# Mutations in a nanobody designed against an Antricoccus suffuscus YD repeat-containing protein

The site on the YD repeat-containing protein of Antricoccus suffuscus posed a mixed chemical problem. Small nonpolar side chains lay among aspartate-bearing loops and exposed backbone, so a binder had to cover hydrophobic surface while leaving nearby polar groups paired or in contact with water. All structures and changes in binding were predicted by computation, and none was checked experimentally.

Target sequence: MRTADTDATYYRTAATMAYPCGRLLRVTDDGTLAVYDQQQWRALGRAADVPDGAHAITAREASERVGQNA

Starting nanobody sequence: QVQLVETGGGLVQAGGSLRLSCVASGGTSSINIMGWFRQAPGKERDFVAGILIRSGSAYYQDSVKGRFTISRDNAKNTVYLQMNSLKPEDTAVYYCKAIALSSSDSGGTYSVWGRGTLVTVSS

The two are predicted to dock like this:
């Protein structure tokens, strides 16, 4: 069970044809929703805009995804 | 399945105050983010205020900063919206929204909305 153990700061979106491994999202304490894109965090909107079907992940998992894409 | 019920709406004169409550039930430990939105007649549903449940950090639409405060009581599974210095343009149906986590691996995040509570601010 992945969801109960996370801070809900990071998410991985559902797989799509354009993003077969999903996209990495971050919610910061100011309520900003951002996506990791082209080695940068790009703001998308507010925390309340987290899309349906995303999966909460740990900060360690998020760091690993950033390192793999760097 | 998470359910949300808003209360506290009503009629108030401009300059007045009102406190809305949103009581969550059903799987409430899965809720990560809650917020308030509002919809005036003929307009789209607009963000008002949000709160990150675990940290308690709050964030606001610019037009309500300094007048509205979102807060939580996790023991009661309730989020509040304290609305001060109300203006006629604050007239809207106010909706509570939660983003919760499905227990299913295939489910992921899902959004839940309350039925809304009407706030009317008379000039």
């Amino acid at each position: 069970m992945r969801t109960a153990d996370t801070d809900a700061t990071y998410y991985r979106t559902a797989a799509t044809m354009a993003y077969p491994c999903g996209r990495l999202l971050r919610v910061t304490d100011d309520g900003t929703l951002a996506v990791y894109d082209q080695q940068q965090w790009r703001a998308l909107g507010r925390a309340a805009d987290v899309p349906d079907g995303a999966h909460a992940i740990t900060a360690r998992e998020a760091s690993e995804r950033v390192g793999q894409n760097a | 399945q998470v359910q949300l019920v808003e209360t506290g709406g009503g009629l108030v004169q401009a300059g007045g105050s009102l406190r809305l409550s949103c009581v969550a039930s059903g799987g409430t430990s899965s809720i990560n983010i809650m917020g308030w939105f509002r919809q005036a007649p003929g307009k789209e549903r607009d963000f008002v205020a949000g709160i990150l449940i675990r940290s308690g950090s709050a964030y606001y639409q610019d037009s309500v900063k300094g007048r509205f405060t979102i807060s939580r009581d996790n023991a009661k599974n309730t989020v509040y919206l304290q609305m001060n210095s109300l203006k006629p343009e604050d007239t809207a149906v106010y909706y509570c929204k939660a983003i919760a986590l499905s227990s299913s691996d295939s489910g992921g995040t899902y959004s839940v909305w309350g039925r809304g509570t009407l706030v009317t601010v008379s000039s």

Residues were numbered sequentially along each chain, without an antibody numbering scheme. Each step mutated the incumbent, the best version of the 123-residue nanobody up to that point, and was compared with it.

Step 1. The CDR2 mutation p.Leu52Val was predicted to weaken binding greatly, and the starting design was kept. Binder Leu52 had rested against target Val27 and Asp29, whereas the variant could not be placed reliably. Valine is one carbon shorter and branches closer to the backbone, so it may have failed to reach this patch.

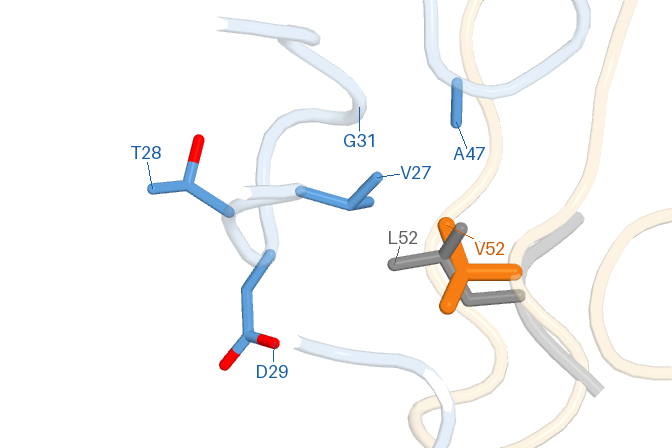
Binder p.Leu52Val near target Val27 and Asp29, with the old side chain gray, the new one orange and target residues blue. Each close-up shows one of several predicted models, with close polar atoms joined by dashes; the discussion ignores those that don't recur across predictions.

Step 2. With p.Ser111Gln in CDR3, the modelled interface deteriorated sharply, and the mutation was dropped. Binder Ser111 had hydrogen-bonded to target Asp52 through both its backbone and its hydroxyl. No dependable arrangement emerged for the variant. Glutamine can also donate hydrogen bonds, but its longer side chain probably did not fit so close to the carboxylate.

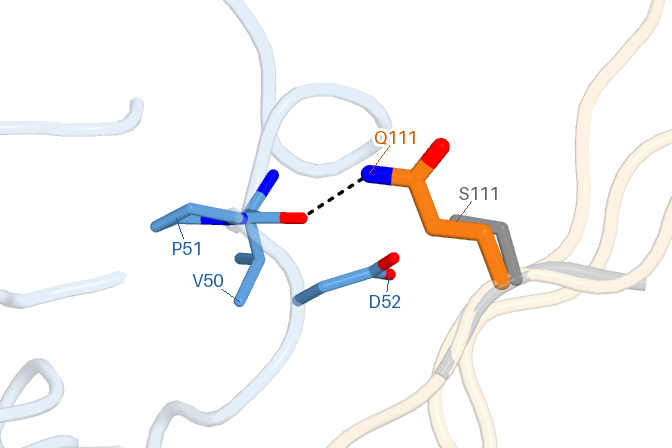
Binder p.Ser111Gln beside target Val50, Pro51 and Asp52.

Step 3. A variant combining p.Ser57Arg in CDR2 with p.Ser104Tyr and p.Asp105Trp in CDR3 scored below the incumbent and was discarded. Binder Ser57 had lain against target Asp29, binder Ser104 had no persistent partner, and binder Asp105 had grazed target His55. Although arginine might have paired with the aspartate, the variant's position was uncertain, and the loss could not be assigned to any one of the larger side chains.

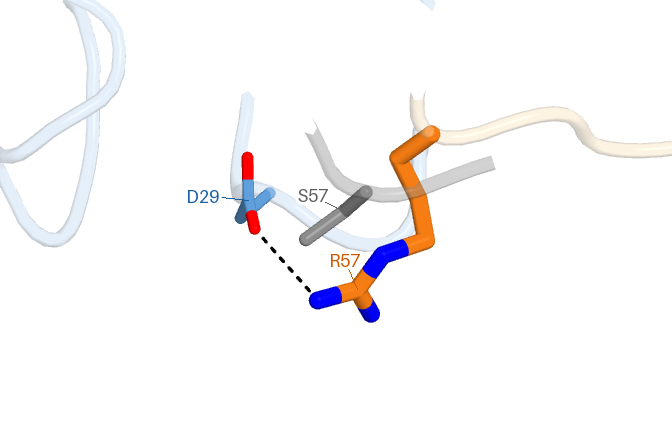
Binder p.Ser57Arg beside target Asp29.

Step 4. The CDR3 mutation p.Thr109Ile was predicted to impair binding and was not retained. Binder Thr109 had packed against target Tyr11 and Ala54 and hydrogen-bonded to the backbone of target Pro51, Gly53 and Ala54, while its own main chain paired with the latter two. The variant gave no trustworthy complex. Isoleucine removes the hydroxyl and adds bulk, and either change could have disturbed this close fit.

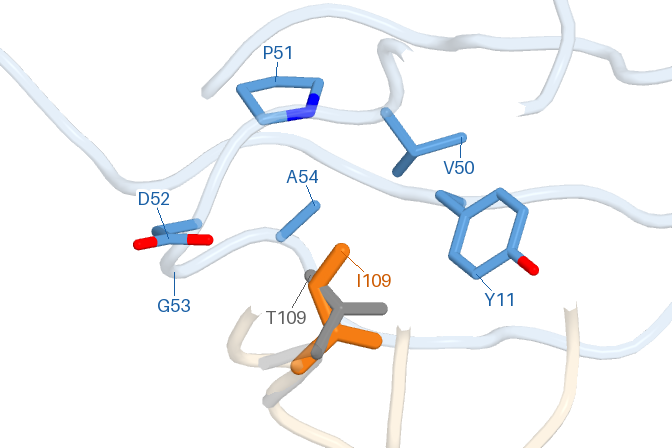
Binder p.Thr109Ile among target Tyr11, Pro51, Gly53 and Ala54.

Step 5. After p.Ser111Pro, the modelled interaction became much weaker, leaving the starting design as the incumbent. Proline has neither the backbone NH nor the hydroxyl with which serine could bond to target Asp52, and it restricts loop geometry. This explanation remained an inference, because the variant had no well-defined placement.

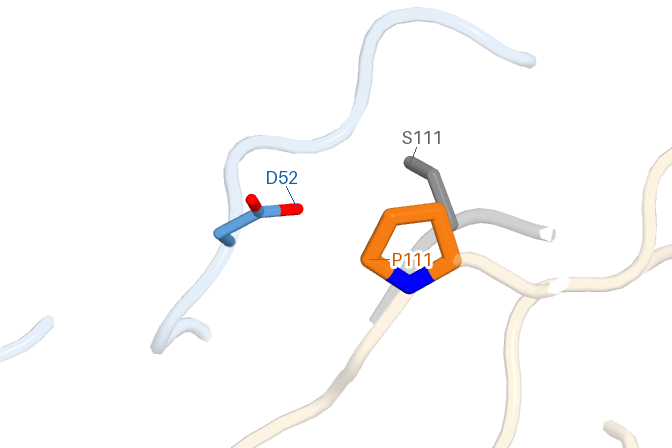
Binder p.Ser111Pro next to target Asp52.

Step 6. Together, the CDR3 mutations p.Gly108Arg and p.Thr109Val were predicted to strengthen binding, and the variant became the incumbent. Binder Arg108 lay against target Gly53 and His55, which glycine had only brushed. Binder Val109 lost the hydroxyl's hydrogen bonds but kept the main-chain pairing and packed against target Tyr11, Val50 and Ala54. Elsewhere, binder Arg54 gained a bond to the backbone of target Asp5, and binder Ile99 lost contact with target Val50. This step alone did not separate the two mutations.

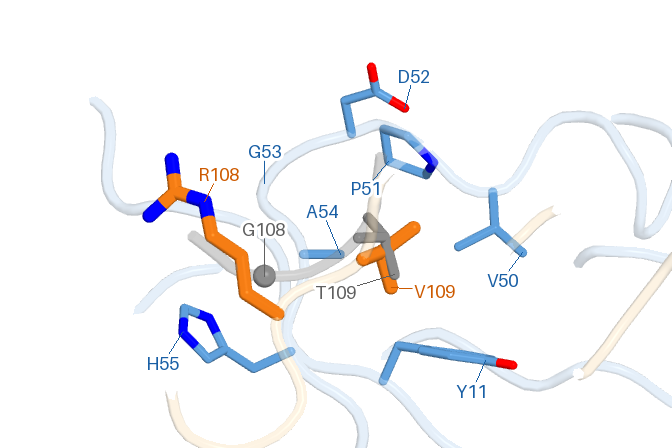
Binder p.Gly108Arg and p.Thr109Val with target Tyr11, Val50, Gly53, Ala54 and His55.

Step 7. The modelled interface deteriorated with p.Ile33Val in CDR1 and p.Ser55Gly in CDR2, so neither was kept. Binder Val33 still met target Ala47 and Ala48, while binder Gly55 gave up serine's marginal contact with target Asp29. Binder Arg54 gained a hydrogen bond to target Thr9, but the backbone of binder Asp105 lost one to target His55. Looser packing or a more flexible CDR2 could each have contributed.

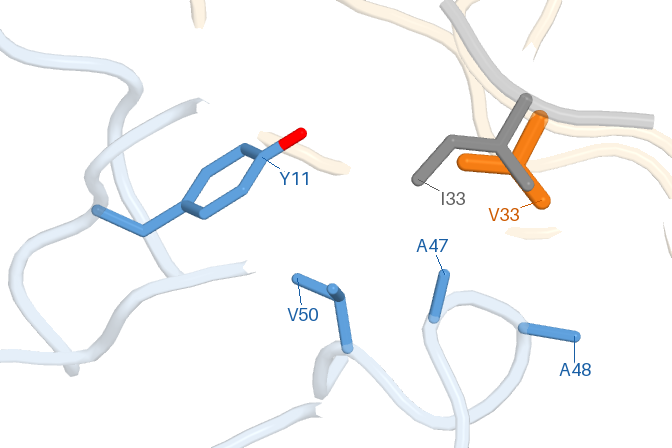
Binder p.Ile33Val near target Tyr11, Ala47, Ala48 and Val50.

Step 8. The CDR3 combination p.Arg108Tyr, p.Val109Ile and p.Ser111Asp scored far below the incumbent and was set aside. The replaced residues had engaged target Tyr11, Val50 and the stretch from Asp52 to His55, and their successors' contacts could not be established. Repulsion between binder Asp111 and target Asp52 was plausible, as were costs from removing the arginine or enlarging binder residue 109.

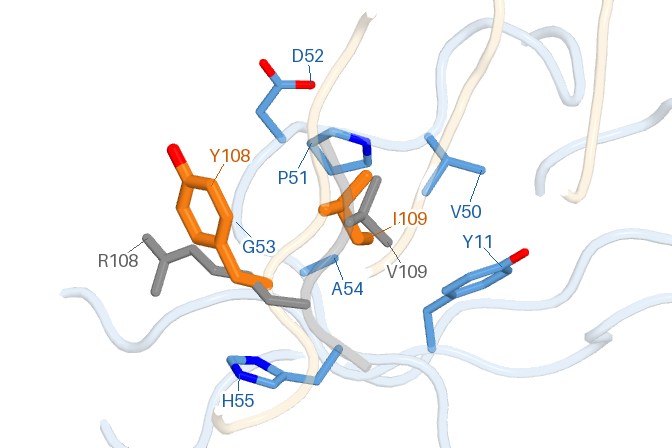
Binder p.Val109Ile and p.Arg108Tyr, superimposed on the earlier design's pose, near target Tyr11 and Val50 through His55.

Step 9. The CDR2 mutation p.Arg54Gln left predicted binding essentially unchanged, and the incumbent stayed. Binder Arg54 had formed a salt bridge with target Asp7, packed against target Thr6 and Asp7, and bonded to the backbone of target Asp5. Glutamine only skimmed target Thr3, while binder Ser55 gained a hydrogen bond to target Asp29. Either that bond compensated or the arginine's contacts were worth little.

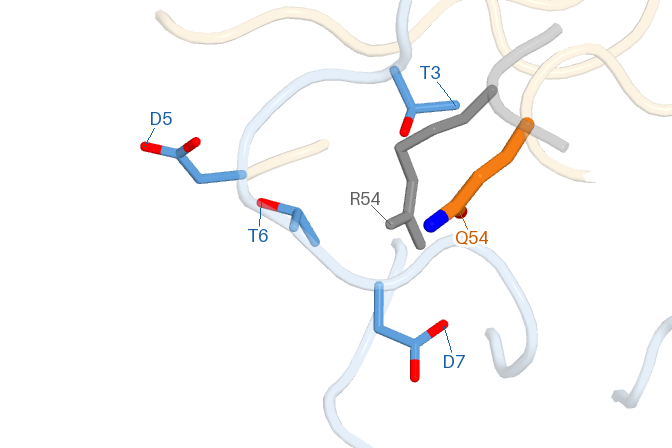
Binder p.Arg54Gln facing target Thr3, Asp5, Thr6 and Asp7.

Step 10. At the same position, p.Arg54Ser scored about level with the incumbent and was not adopted. Serine made no lasting target contact, and no compensating bond appeared. Taken with the glutamine result, this suggested that the salt bridge to target Asp7 added little, as often happens when charged groups are equally well accommodated by water.

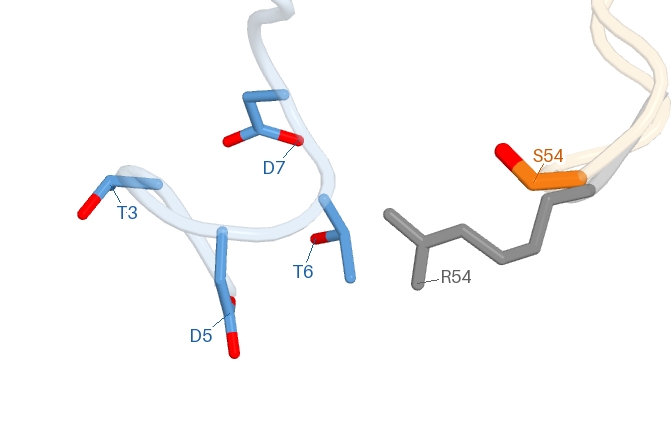
Binder p.Arg54Ser facing target Thr3, Asp5, Thr6 and Asp7.

Step 11. Introducing p.Tyr110Asp into CDR3 made the modelled interaction weaker, and tyrosine was retained. It had made only glancing contact with target Asp52. The new aspartate bonded to the backbone of target Gly53 but placed a negative charge near target Asp52. Hydrogen bonds from binder Arg54 to target Asp5 and from binder Asp105 to target His55 also disappeared. Charge repulsion probably helped to outweigh the added bond.

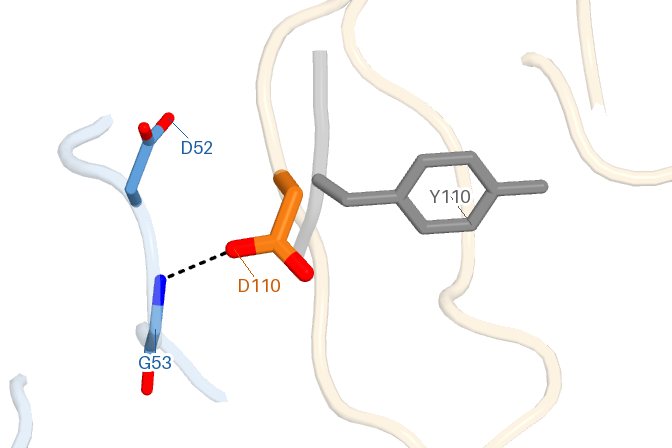
Binder p.Tyr110Asp beside target Asp52 and Gly53.

Step 12. The mutations p.Ser55Arg and p.Tyr59Gly in CDR2, with p.Leu101Phe in CDR3, were predicted to impair binding severely and were rejected. Binder Tyr59 had covered target Asp30, Gly31, Arg46 and Ala47 and bonded to the backbone of target Ala48. Binder Leu101 had met target Ala56, and binder Ser55 had lightly touched target Asp29. Removal of the broad tyrosine contact was a likely cause, but it was not tested alone, and the variant's orientation was unresolved.

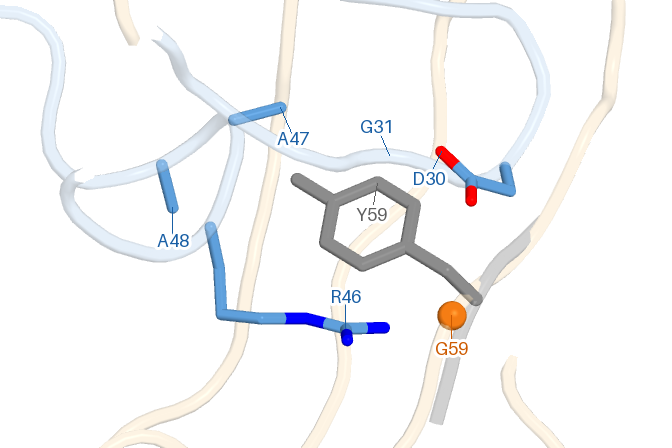
Binder p.Tyr59Gly with target Asp30, Gly31, Arg46, Ala47 and Ala48.

Step 13. With the reversion p.Val109Thr, the modelled interface improved, giving a new incumbent. The restored hydroxyl again bonded to the backbone of target Pro51, Gly53 and Ala54, which probably explained its advantage over the similarly sized valine. Binder Ile99 regained target Val50, binder Ser55 bonded to target Asp29, and the backbone bond to target His55 passed from binder Asp105 to Ser106. Binder Arg54 lost its bond to target Asp5. This design differed from the start only by p.Gly108Arg, which identified that mutation as the favorable part of step 6.

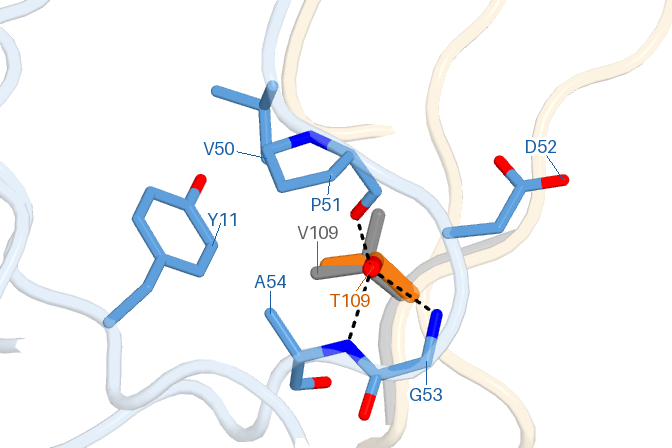
Binder p.Val109Thr among target Tyr11, Pro51, Gly53 and Ala54.

Step 14. The CDR3 mutation p.Ile99Trp was predicted to weaken binding markedly and was discarded. Binder Ile99 had fitted against the small nonpolar side chains of target Ala48 and Val50. The tryptophan variant yielded no reliable binding geometry, possibly because its large, rigid ring could not occupy the same space.

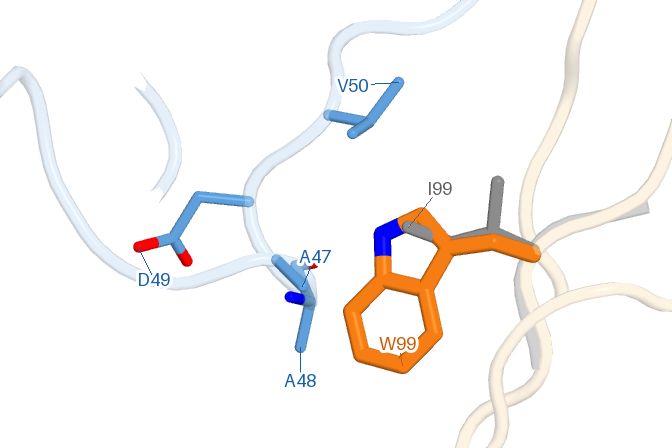
Binder p.Ile99Trp, superimposed on the earlier design's pose, near target Ala48 and Val50.

Step 15. The p.Ile99Ser variant scored below the incumbent, so isoleucine remained. The small, polar serine kept no consistent contact with target Ala48 or Val50. Together with the tryptophan result, this implied that the position suited a medium-sized hydrophobic side chain, with excess bulk the costlier departure.

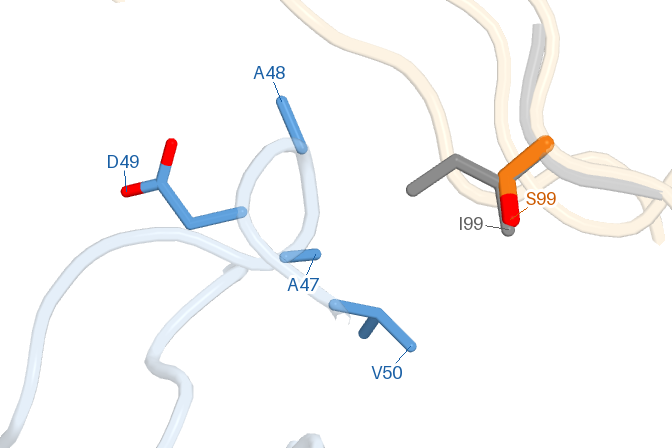
Binder p.Ile99Ser near target Ala48 and Val50.

Step 16. Combining p.Asn32Ile in CDR1, p.Ser55Thr in CDR2 and p.Ser106Val in CDR3 was predicted to improve binding, and all three were carried forward. Binder Ile32 replaced a hydrogen bond to target Tyr11 with packing against it. Binder Thr55 kept serine's bond to target Asp29 and added packing there. Binder Val106 lost the backbone bond to target His55, which instead bonded to binder Asp105. Added nonpolar contact may have produced the gain, although no mutation was isolated.

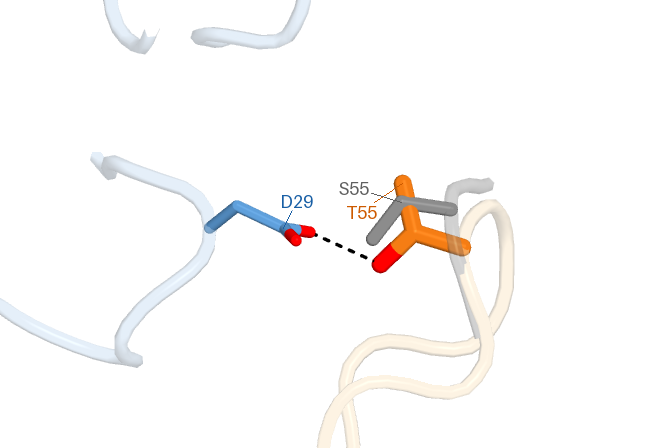
Binder p.Ser55Thr beside target Asp29.

Step 17. With p.Ile33Gln in CDR1 and p.Ala100Leu and p.Ser111Gly in CDR3, the modelled interaction became far weaker, and the incumbent stood. Binder Ile33 had packed against target Ala47 and Ala48, binder Ala100 had no regular target partner, and binder Ser111 had bonded to target Asp52. The variant could not be positioned with confidence. A polar amide on the alanine patch, crowding by leucine and loss of the serine hydroxyl were all possible causes.

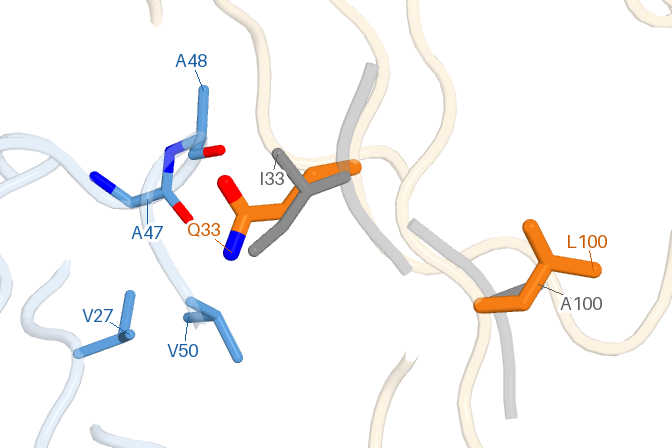
Binder p.Ile33Gln and p.Ala100Leu, superimposed on the earlier design's pose, near target Val27, Ala47, Ala48 and Val50.

Step 18. The CDR3 charge reversal p.Arg108Glu scored far below the incumbent and was not kept. Glutamate still lay against target His55 but no longer against target Gly53. Binder Thr55 and Ser57 lost their hydrogen bonds to target Asp29, and binder Leu101 lost contact with target Ala56. These dispersed losses suggested that a negative charge facing an already acidic site had unsettled the wider interface.

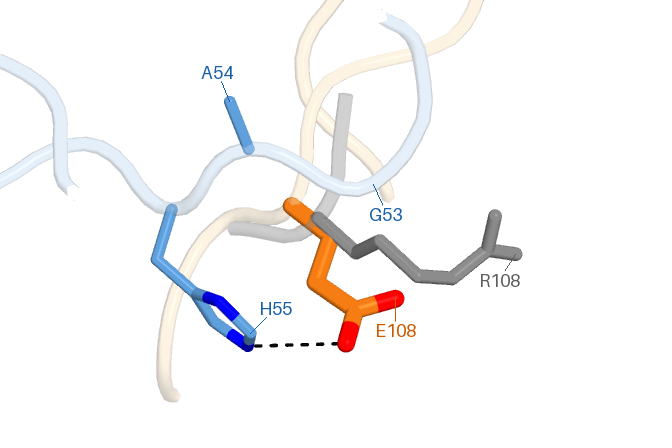
Binder p.Arg108Glu beside target Gly53, Ala54 and His55.

The best design was the incumbent from step 16, carrying p.Asn32Ile, p.Ser55Thr, p.Ser106Val and p.Gly108Arg. It scored far above the starting nanobody, and its interface was predicted with confidence.

Final nanobody sequence: QVQLVETGGGLVQAGGSLRLSCVASGGTSSIIIMGWFRQAPGKERDFVAGILIRTGSAYYQDSVKGRFTISRDNAKNTVYLQMNSLKPEDTAVYYCKAIALSSSDVGRTYSVWGRGTLVTVSS

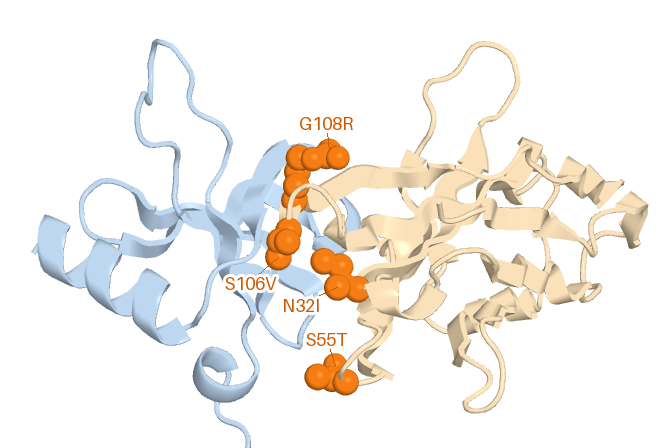
The final complex, with the target pale blue, the binder pale orange and side chains that differ from the start as orange spheres.

Overall, the predictions favored a CDR3 closely matched to target Pro51 through His55: arginine at binder position 108, threonine at 109 to bond with the target backbone, and serine at 111 to engage target Asp52. They also favored medium-sized aliphatic side chains on the nonpolar patches, with binder Leu52 against target Val27 and binder Ile99 against target Ala48 and Val50. Support for binder Ile32, Ile33, Thr55 and Tyr59 was less direct, coming from contacts and combined mutations, while binder position 54 tolerated smaller polar residues. The models disfavored acidic residues at binder positions 108 and 110, glutamine or proline at 111, loss of the hydroxyl at 109, shortening at 52, and either a bulky ring or a small polar group at 99.